The target is a DUF234 domain-containing protein from a hydrothermal vent metagenome. Its site consists mostly of β-strands, with some adjoining loops, and presents nonpolar side chains interspersed with charged ones. The binder is a 63-residue minibinder. All structures and binding outcomes described here are computational predictions, not measurements.

Target sequence: MEFFYNSLADKPTLGGINYDFIDKNVTRRKDKVEDEYDILLVNGKDIAIIETKYKAHTADIEKLINKKYENFKKLYPEYKDYNHHLGLASFNINEDVKELASQNKVMLLQRKGDIIETIMP

Starting binder sequence: MKIIRFDLEGVPDPESDKKEAIAMAKVFFLFLARARESEEDEITFDFRDLSEEEKEEVERILS

Modelled complex:
Amino acid sequence: MEFFYNSLADKPTLGGINYDFIDKNVTRRKDKVEDEYDILLVNGKDIAIIETKYKAHTADIEKLINKKYENFKKLYPEYKDYNHHLGLASFNINEDVKELASQNKVMLLQRKGDIIETIMP
Amino acid sequence: MKIIRFDLEGVPDPESDKKEAIAMAKVFFLFLARARESEEDEITFDFRDLSEEEKEEVERILS
Repeated sequence: MEFFYNSLADKPTLGGINYDFIDKNVTRRKDKVEDEYDILLVNGKDIAIIETKYKAHTADIEKLINKKYENFKKLYPEYKDYNHHLGLASFNINEDVKELASQNKVMLLQRKGDIIETIMP
Repeated sequence: MKIIRFDLEGVPDPESDKKEAIAMAKVFFLFLARARESEEDEITFDFRDLSEEEKEEVERILS
């Protein structure tokens, strides 16, 4: 079992939030299913599955919802009862990607100068 | 739909694009509960308005 998730459970954090970080290219294999995740972040009963791209394309949204999230549910049954947040972090997000993300409840995270902007559908 | 903006004016930039993506995810979770409780469609959190403890945490996350 992953010790990182339990090591932060009792520590106070900003806003009362406890979390773990998992760096890019987290790979997990279970029952002949294997996938790779850029960022998995756990806090309380929330887990974020966030993929990163320099420039976002609609195919990135489709891959996140149809492949990576379906595999995540198989690979991480321990988070079955958590609130799942799908996200795409990118420096360049066009309107077609924003529309598709909104339709599929994928949040978008973008840095614009000194502002981090998150769109939560 | 909600739009959440976190203004980092006065905070040094992260050293790499990888640290940037991780920082964006951490900032999201730091303010997720506040965003969920708000009824406003657009919310801005300003670094300059944070308590000293909160500022130190953000700076550590972004370093």

In the starting design, the binder's first strand and the following loop form backbone hydrogen bonds with target Asp114, Ile116, Thr118 and Met120. Its first helix lies across the target's strands, reaching from Phe91 and Arg111 to Asp46 and His85, and its second helix touches target Leu14 and Tyr19. Each mutant is made from, and compared with, the best design so far.

## Mutant 1

Arg5→Ser, Glu54→Thr and Glu57→Ala together give a poorer predicted binder. Beforehand, Arg5 in the binder's first strand forms a salt bridge with target Glu117, both second-helix glutamates rest against target Leu14, and Glu57 hydrogen-bonds to target Tyr19. Shorter side chains could forfeit these interactions, but the mutant cannot be placed reliably on the target.

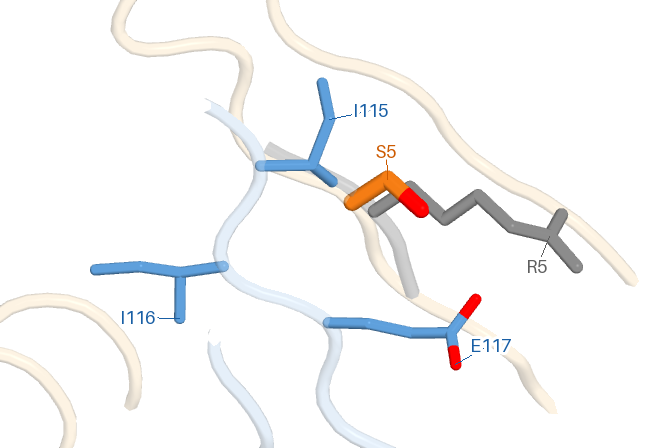
Arg5→Ser beside target Ile115, Ile116 and Glu117, with the old side chain in gray, the new one in orange and target residues in blue. The close-ups each come from a single predicted structure, whose polar contacts are dashed; the text goes by what most predictions agree on, which may be fewer bonds.

## Mutant 2

With Met1→Tyr, Asp17→Ser and Glu54→Asp, computed binding goes down. In the starting binder, Met1 in the strand contacts target Ile119 and Pro121, Asp17 in the first helix meets target Phe91, and Glu54 meets target Leu14. The new pose is uncertain, and the loss cannot be traced to one edit.

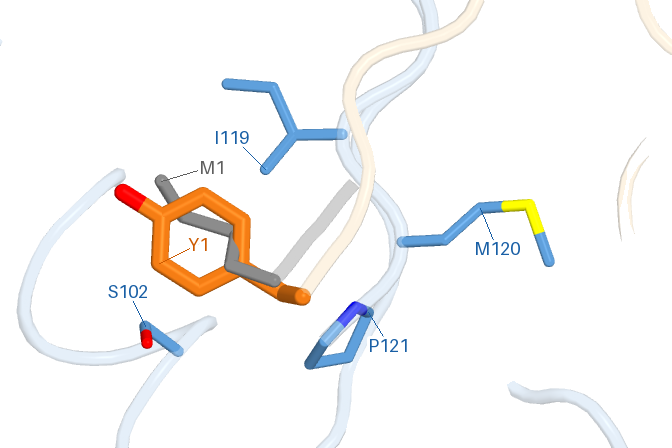
Met1→Tyr near target Ile119, Met120 and Pro121.

## Mutant 3

Ile4→Ser, Ile22→Leu and Ala35→Phe are predicted to impair binding severely. Binder Ile4 originally pairs its backbone with target Thr118 and leans on Met120. In the first helix, Ile22 contacts target Phe21 and Ile39, while Ala35 grazes target Met120. Serine may weaken the strand, or phenylalanine may crowd the interface, but no dependable pose is available to test either idea.

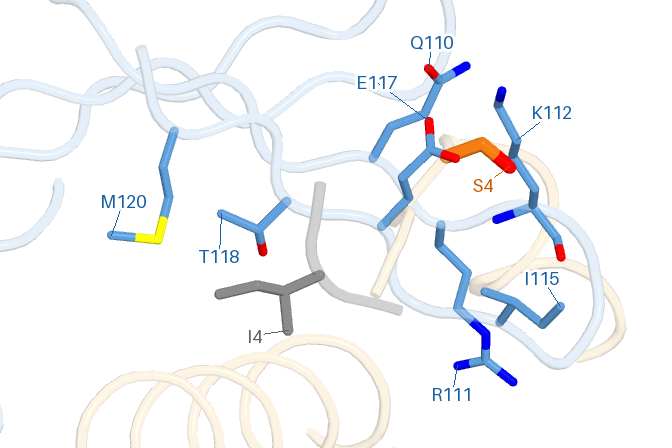
Ile4→Ser, overlaid on the earlier design's pose, with target Glu117, Thr118 and Met120.

## Mutant 4

Glu9→Asp alone lowers computed binding. This binder loop residue initially only brushes target Asp114. Aspartate keeps the negative charge on a shorter side chain, but its placement is unresolved, and the slight original contact does not explain the drop. The starting design remains the best so far.

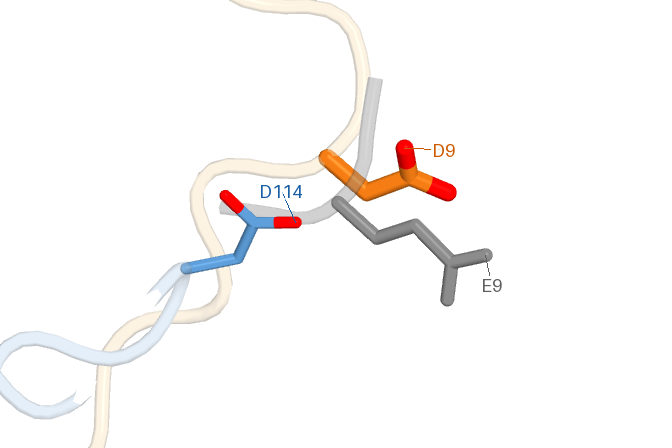
Glu9→Asp beside target Asp114.

## Mutant 5

Ile4→Val, Glu9→Ser and Glu20→Met make a far better predicted binder, and all three are carried forward. Binder Val4 retains the backbone bond to target Thr118 but loses packing against Met120, and binder Ser9 still only skims target Asp114. In the first helix, Met20 gives up the salt bridge to target Arg111, stays against Arg111 and Phe91, and newly reaches Ile116. Binder Leu30 also gains target Ile17. Better nonpolar packing and less negative charge near Asp114 are plausible causes, though this mutant does not separate them.

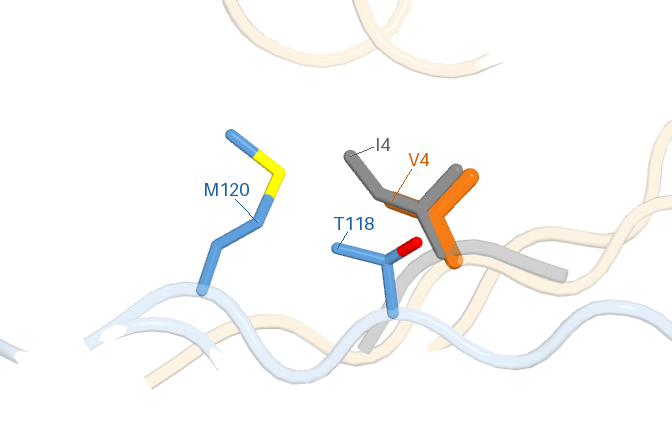
Ile4→Val with target Thr118 and Met120.

## Mutant 6

Computed binding falls sharply with Arg34→Tyr, Glu53→Ala and Glu54→Phe. In the first helix, Tyr34 exchanges a faint contact with target Leu14 for packing against target Phe4 and Leu8. In the second, Ala53 loses a marginal contact with target Asn6, and Phe54 leaves target Leu14 to graze Leu8 and Lys11. Binder Phe31 and Phe45 also gain target Leu8, so added nonpolar contact does not by itself ensure a better prediction.

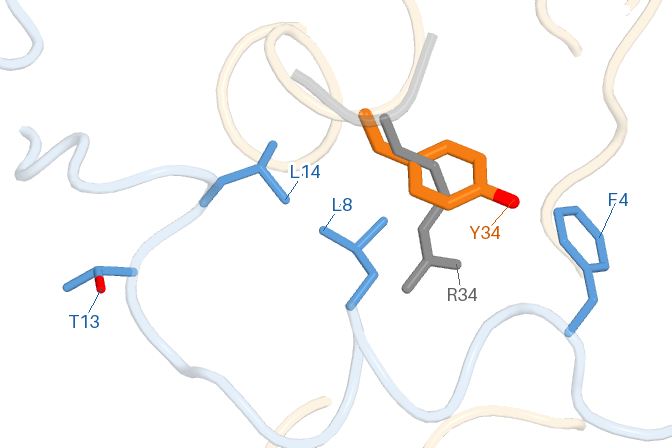
Arg34→Tyr among target Phe4, Leu8, Thr13 and Leu14.

## Mutant 7

Leu30→Phe is predicted to impair binding. Leucine at this first-helix position touches target Leu14 and Ile17, whereas phenylalanine retains only Ile17. Both are hydrophobic, which suggests that the flat, rigid ring fits this target loop less well.

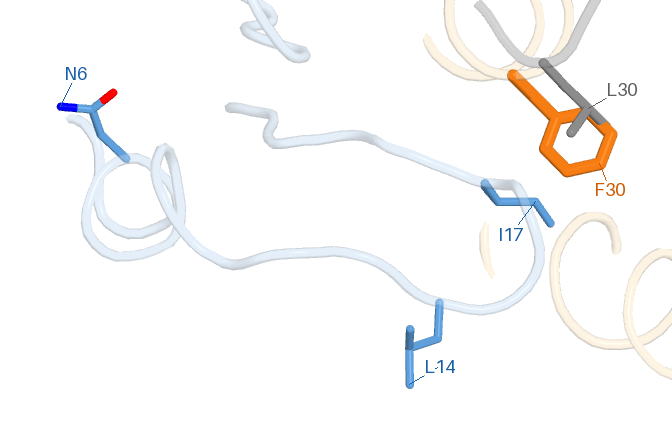
Leu30→Phe near target Asn6, Leu14 and Ile17.

## Mutant 8

The Met20→Gln mutant is a poorer predicted binder. Glutamine stays against target Phe91 and Arg111 and adds a hydrogen bond to the latter, but it loses Ile116. Binder Asp13 also comes close to the like-charged target Asp114. Because glutamine and methionine are similar in size, the result suggests that nonpolar character matters more here than a hydrogen bond.

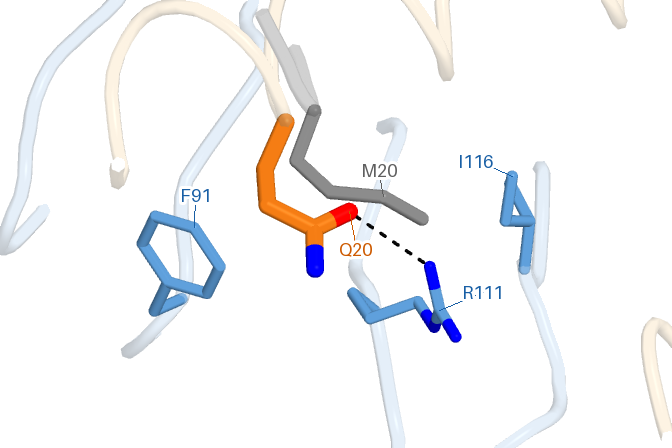
Met20→Gln with target Phe91, Arg111 and Ile116.

## Mutant 9

Glu57→Arg raises computed binding and is kept. In the preceding best design, this second-helix glutamate lies against target Phe4, while the arginine has no consistent target partner. Direct contacts do not explain the gain. Reversing a charge in this glutamate-rich helix might benefit the binder's own fold or its overall electrostatics.

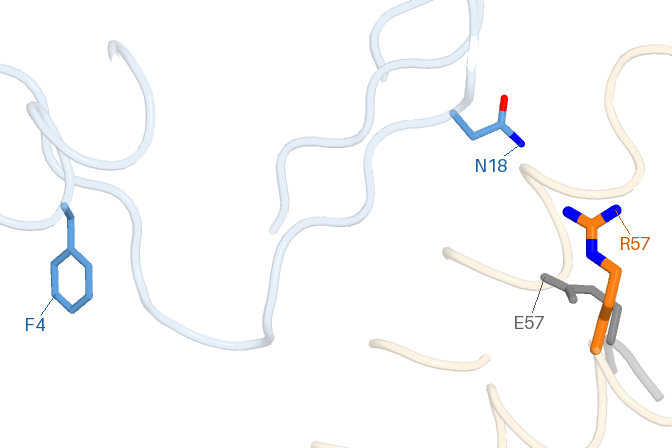
Glu57→Arg with target Phe4 and Asn18.

## Mutant 10

After Arg36→Leu, computed binding goes down steeply. The arginine, late in the first helix, forms a salt bridge with target Asp46 and a hydrogen bond to His85. Leucine can make neither and settles against target Met120. Distant contacts also disappear, including those of binder Asp13 with target Arg111 and binder Met20 with target Ile116, so the arginine may help position the whole helix.

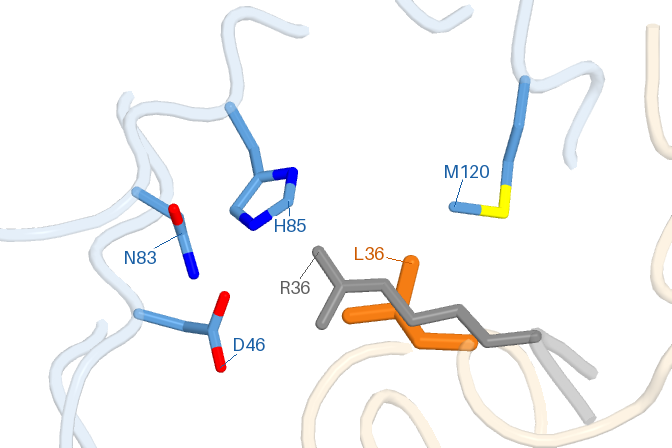
Arg36→Leu among target Asp46, Asn83, His85 and Met120.

## Mutant 11

Combining Lys19→Tyr, Met20→Tyr and Phe28→Leu yields a much poorer predicted binder. All three lie in the first helix. Tyr19 finds target Phe3 where lysine had no regular partner, but Tyr20 loses target Phe91 and Ile116, and Leu28 loses target Met120. The salt bridge from binder Asp13 to target Arg111 also breaks. Reduced packing along the helix probably outweighs the new contact, although the edits' separate effects are unknown.

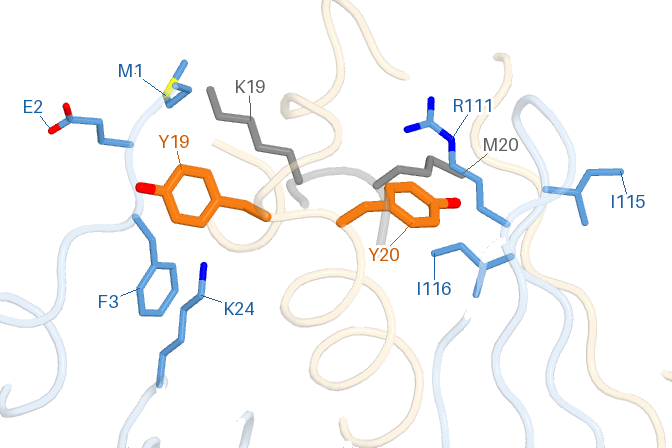
Met20→Tyr and Lys19→Tyr with target residues including Phe3, Arg111 and Ile116.

## Mutant 12

Val4→Ile, Ser9→Glu and Met20→Glu are predicted to weaken binding greatly. They reverse the edits of mutant 5 while leaving binder Arg57 in place. Ile4 regains target Met120, Glu9 skims target Asp114, and Glu20 recovers its salt bridge with target Arg111 but loses Ile116. Together with the glutamine result, this suggests that a polar bond to Arg111 is a poor substitute for methionine's packing, though the other reversions may contribute.

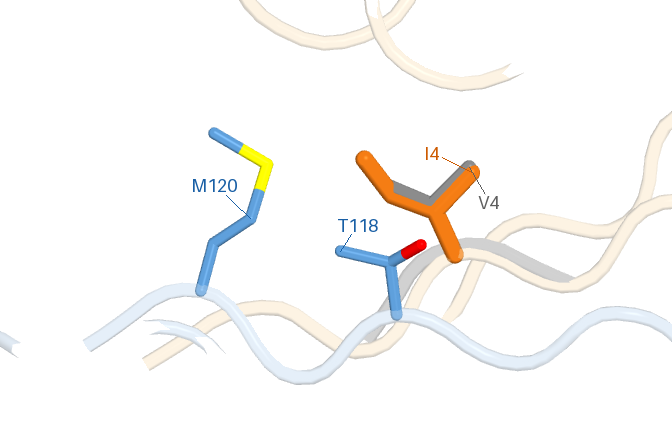
Val4→Ile beside target Thr118 and Met120.

## Mutant 13

Lys2→Tyr, Lys18→Thr and Phe29→Tyr bring a large drop in computed binding. Before the edits, binder Lys2 pairs its backbone with target Met120, and binder Lys18 has no persistent contact. Phe29, in the first helix, nestles among target Leu41, Val42, Asn43, Asp46, Ile47 and Ala48. An added hydroxyl may be hard to accommodate there, but with combined edits and no trustworthy pose this remains conjecture.

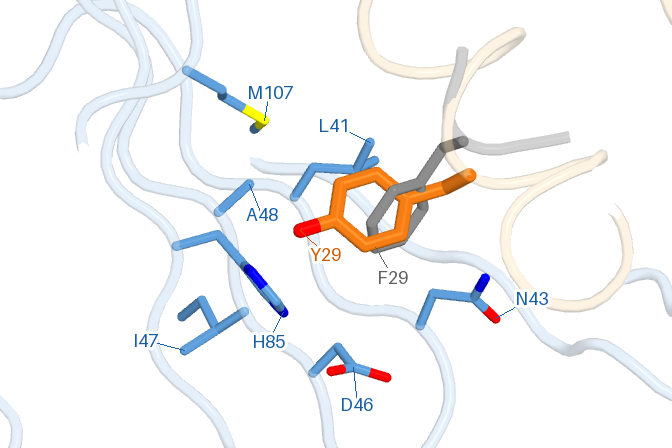
Phe29→Tyr amid target Leu41, Asn43, Asp46, Ile47 and Ala48.

## Mutant 14

Arg5→Tyr produces a far poorer predicted binder. Tyrosine still lies against target Ile115 and Glu117 but cannot form the salt bridge to Glu117. Binder Met20 and Val27 also lose target Ile116, and binder Met24 loses target Ala89. The positive charge on this strand appears important, consistent with the loss seen when serine was among the edits of mutant 1.

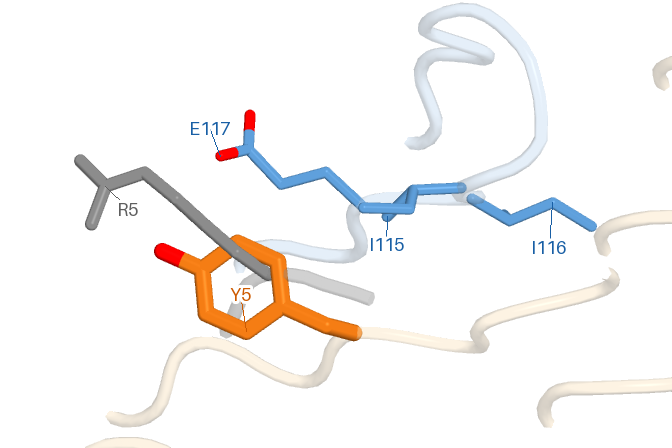
Arg5→Tyr alongside target Ile115, Ile116 and Glu117.

## Mutant 15

Lys19→Glu leaves computed binding essentially unchanged and is not adopted. Neither side chain engages the target consistently, which probably explains why this first-helix position tolerates charge reversal. Binder Lys26 gains a salt bridge to target Asp23, and binder Leu32 gains packing against target His85, without evident benefit.

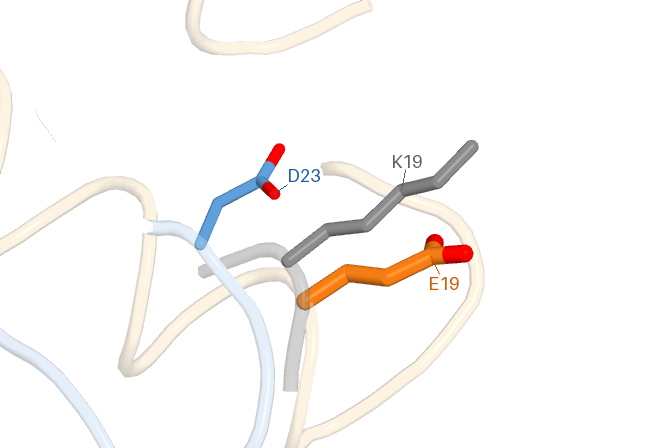
Lys19→Glu with target Asp23.

## Mutant 16

Met24→Ala is predicted to impair binding substantially. Methionine extends from the first helix to target Ala89, Leu109, Gln110, Arg111 and Ile116, whereas alanine reaches only Ile116. The truncation likely leaves a cavity in the middle of the interface.

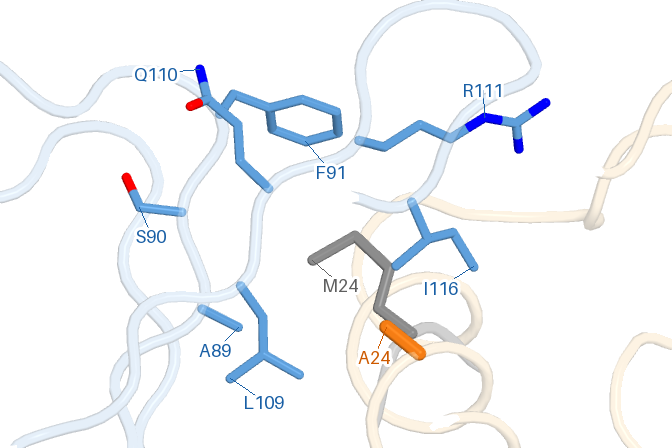
Met24→Ala facing target Ala89, Leu109, Gln110, Arg111 and Ile116.

## Mutant 17

With Ala21→Leu, computed binding goes up, and the edit is retained. Alanine at this first-helix position touches only target Thr52, while leucine also reaches Ala89, Ser90 and Phe91, apparently filling spare room. Binder Met24 cedes its contact with target Ala89, and new hydrogen bonds join binder Ser9 to target Asp114 and binder Lys18 to target Thr52.

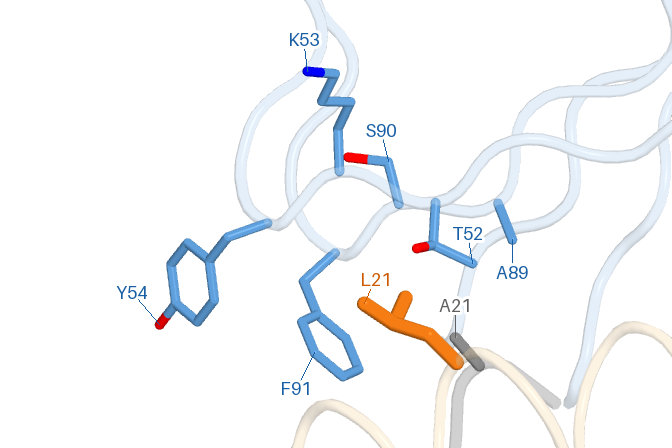
Ala21→Leu near target Thr52, Ala89, Ser90 and Phe91.

## Mutant 18

The Val27→Met mutant is a better predicted binder and becomes the best design so far. Both side chains contact target Ile116 from the first helix, so the contact changes lie elsewhere. Binder Phe28 gains target Ala48 and Ile50 while leaving Leu109, and binder Ser9 settles against target Asp114. Binder Lys18 loses its bond to target Thr52, and binder Leu21 loses target Ala89. Methionine favors helices more than β-branched valine does and may let this one seat better.

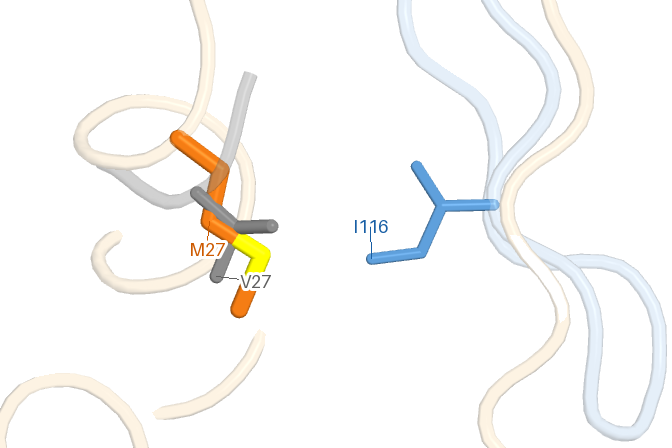
Val27→Met beside target Ile116.

## Mutant 19

Ala25→Gly makes little difference to computed binding and is not carried forward. The alanine, in the first helix, rests on target Ile39 and Ile50, which glycine only grazes. Binder Ala35 loses target Met120, while binder Lys18 gains a salt bridge to target Asp38 and a hydrogen bond to Thr52. These changes may offset one another.

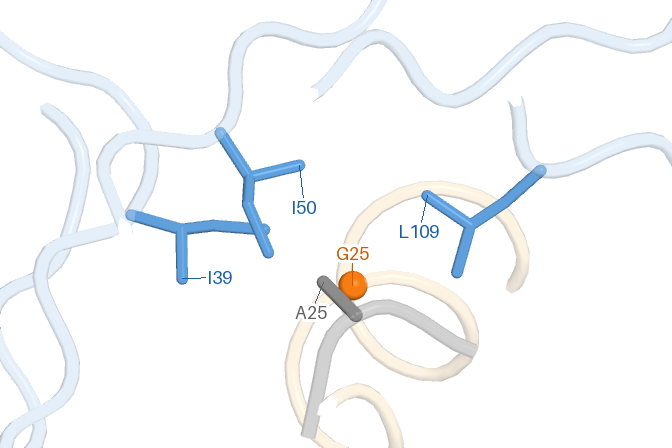
Ala25→Gly with target Ile39, Ile50 and Leu109.

## Final design and target preferences

The best design overall is mutant 18, which carries Ile4→Val, Glu9→Ser, Glu20→Met, Ala21→Leu, Val27→Met and Glu57→Arg. It is a far better predicted binder than the starting design, and its interface is modelled with confidence.

Final binder sequence: MKIVRFDLSGVPDPESDKKMLIAMAKMFFLFLARARESEEDEITFDFRDLSEEEKERVERILS

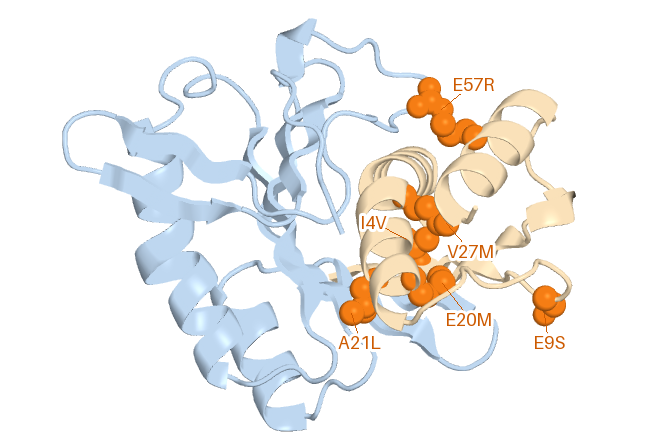
The final complex, with the target in pale blue, the binder in pale orange and side chains that differ from the start as orange spheres.

The predictions favor a binder that pairs its backbone with target Asp114 to Met120 and lays a hydrophobic helix face across the neighboring strands. On that helix, they favor flexible, nonpolar methionines at positions 20, 24 and 27 around target Ile116, and leucine at 21 against target Thr52 and Phe91. Binder Phe28 and Phe29 supply broad aromatic packing around target Ala48, although neither is tested alone.

Arginine is favored at binder positions 5 and 36, opposite target Glu117 and Asp46. Binder Arg57 also helps, for unclear reasons, and lies against target Leu14 and Tyr19 in the final model. Binder Val4 and Ser9 are supported only in combination with Met20.

The predictions argue against removing the salt bridges at binder positions 5 and 36, truncating Met24, placing a polar side chain at 20, or introducing aspartate at 9 or phenylalanine at 30. By contrast, glutamate at 19 and glycine at 25 are tolerated without predicted gain.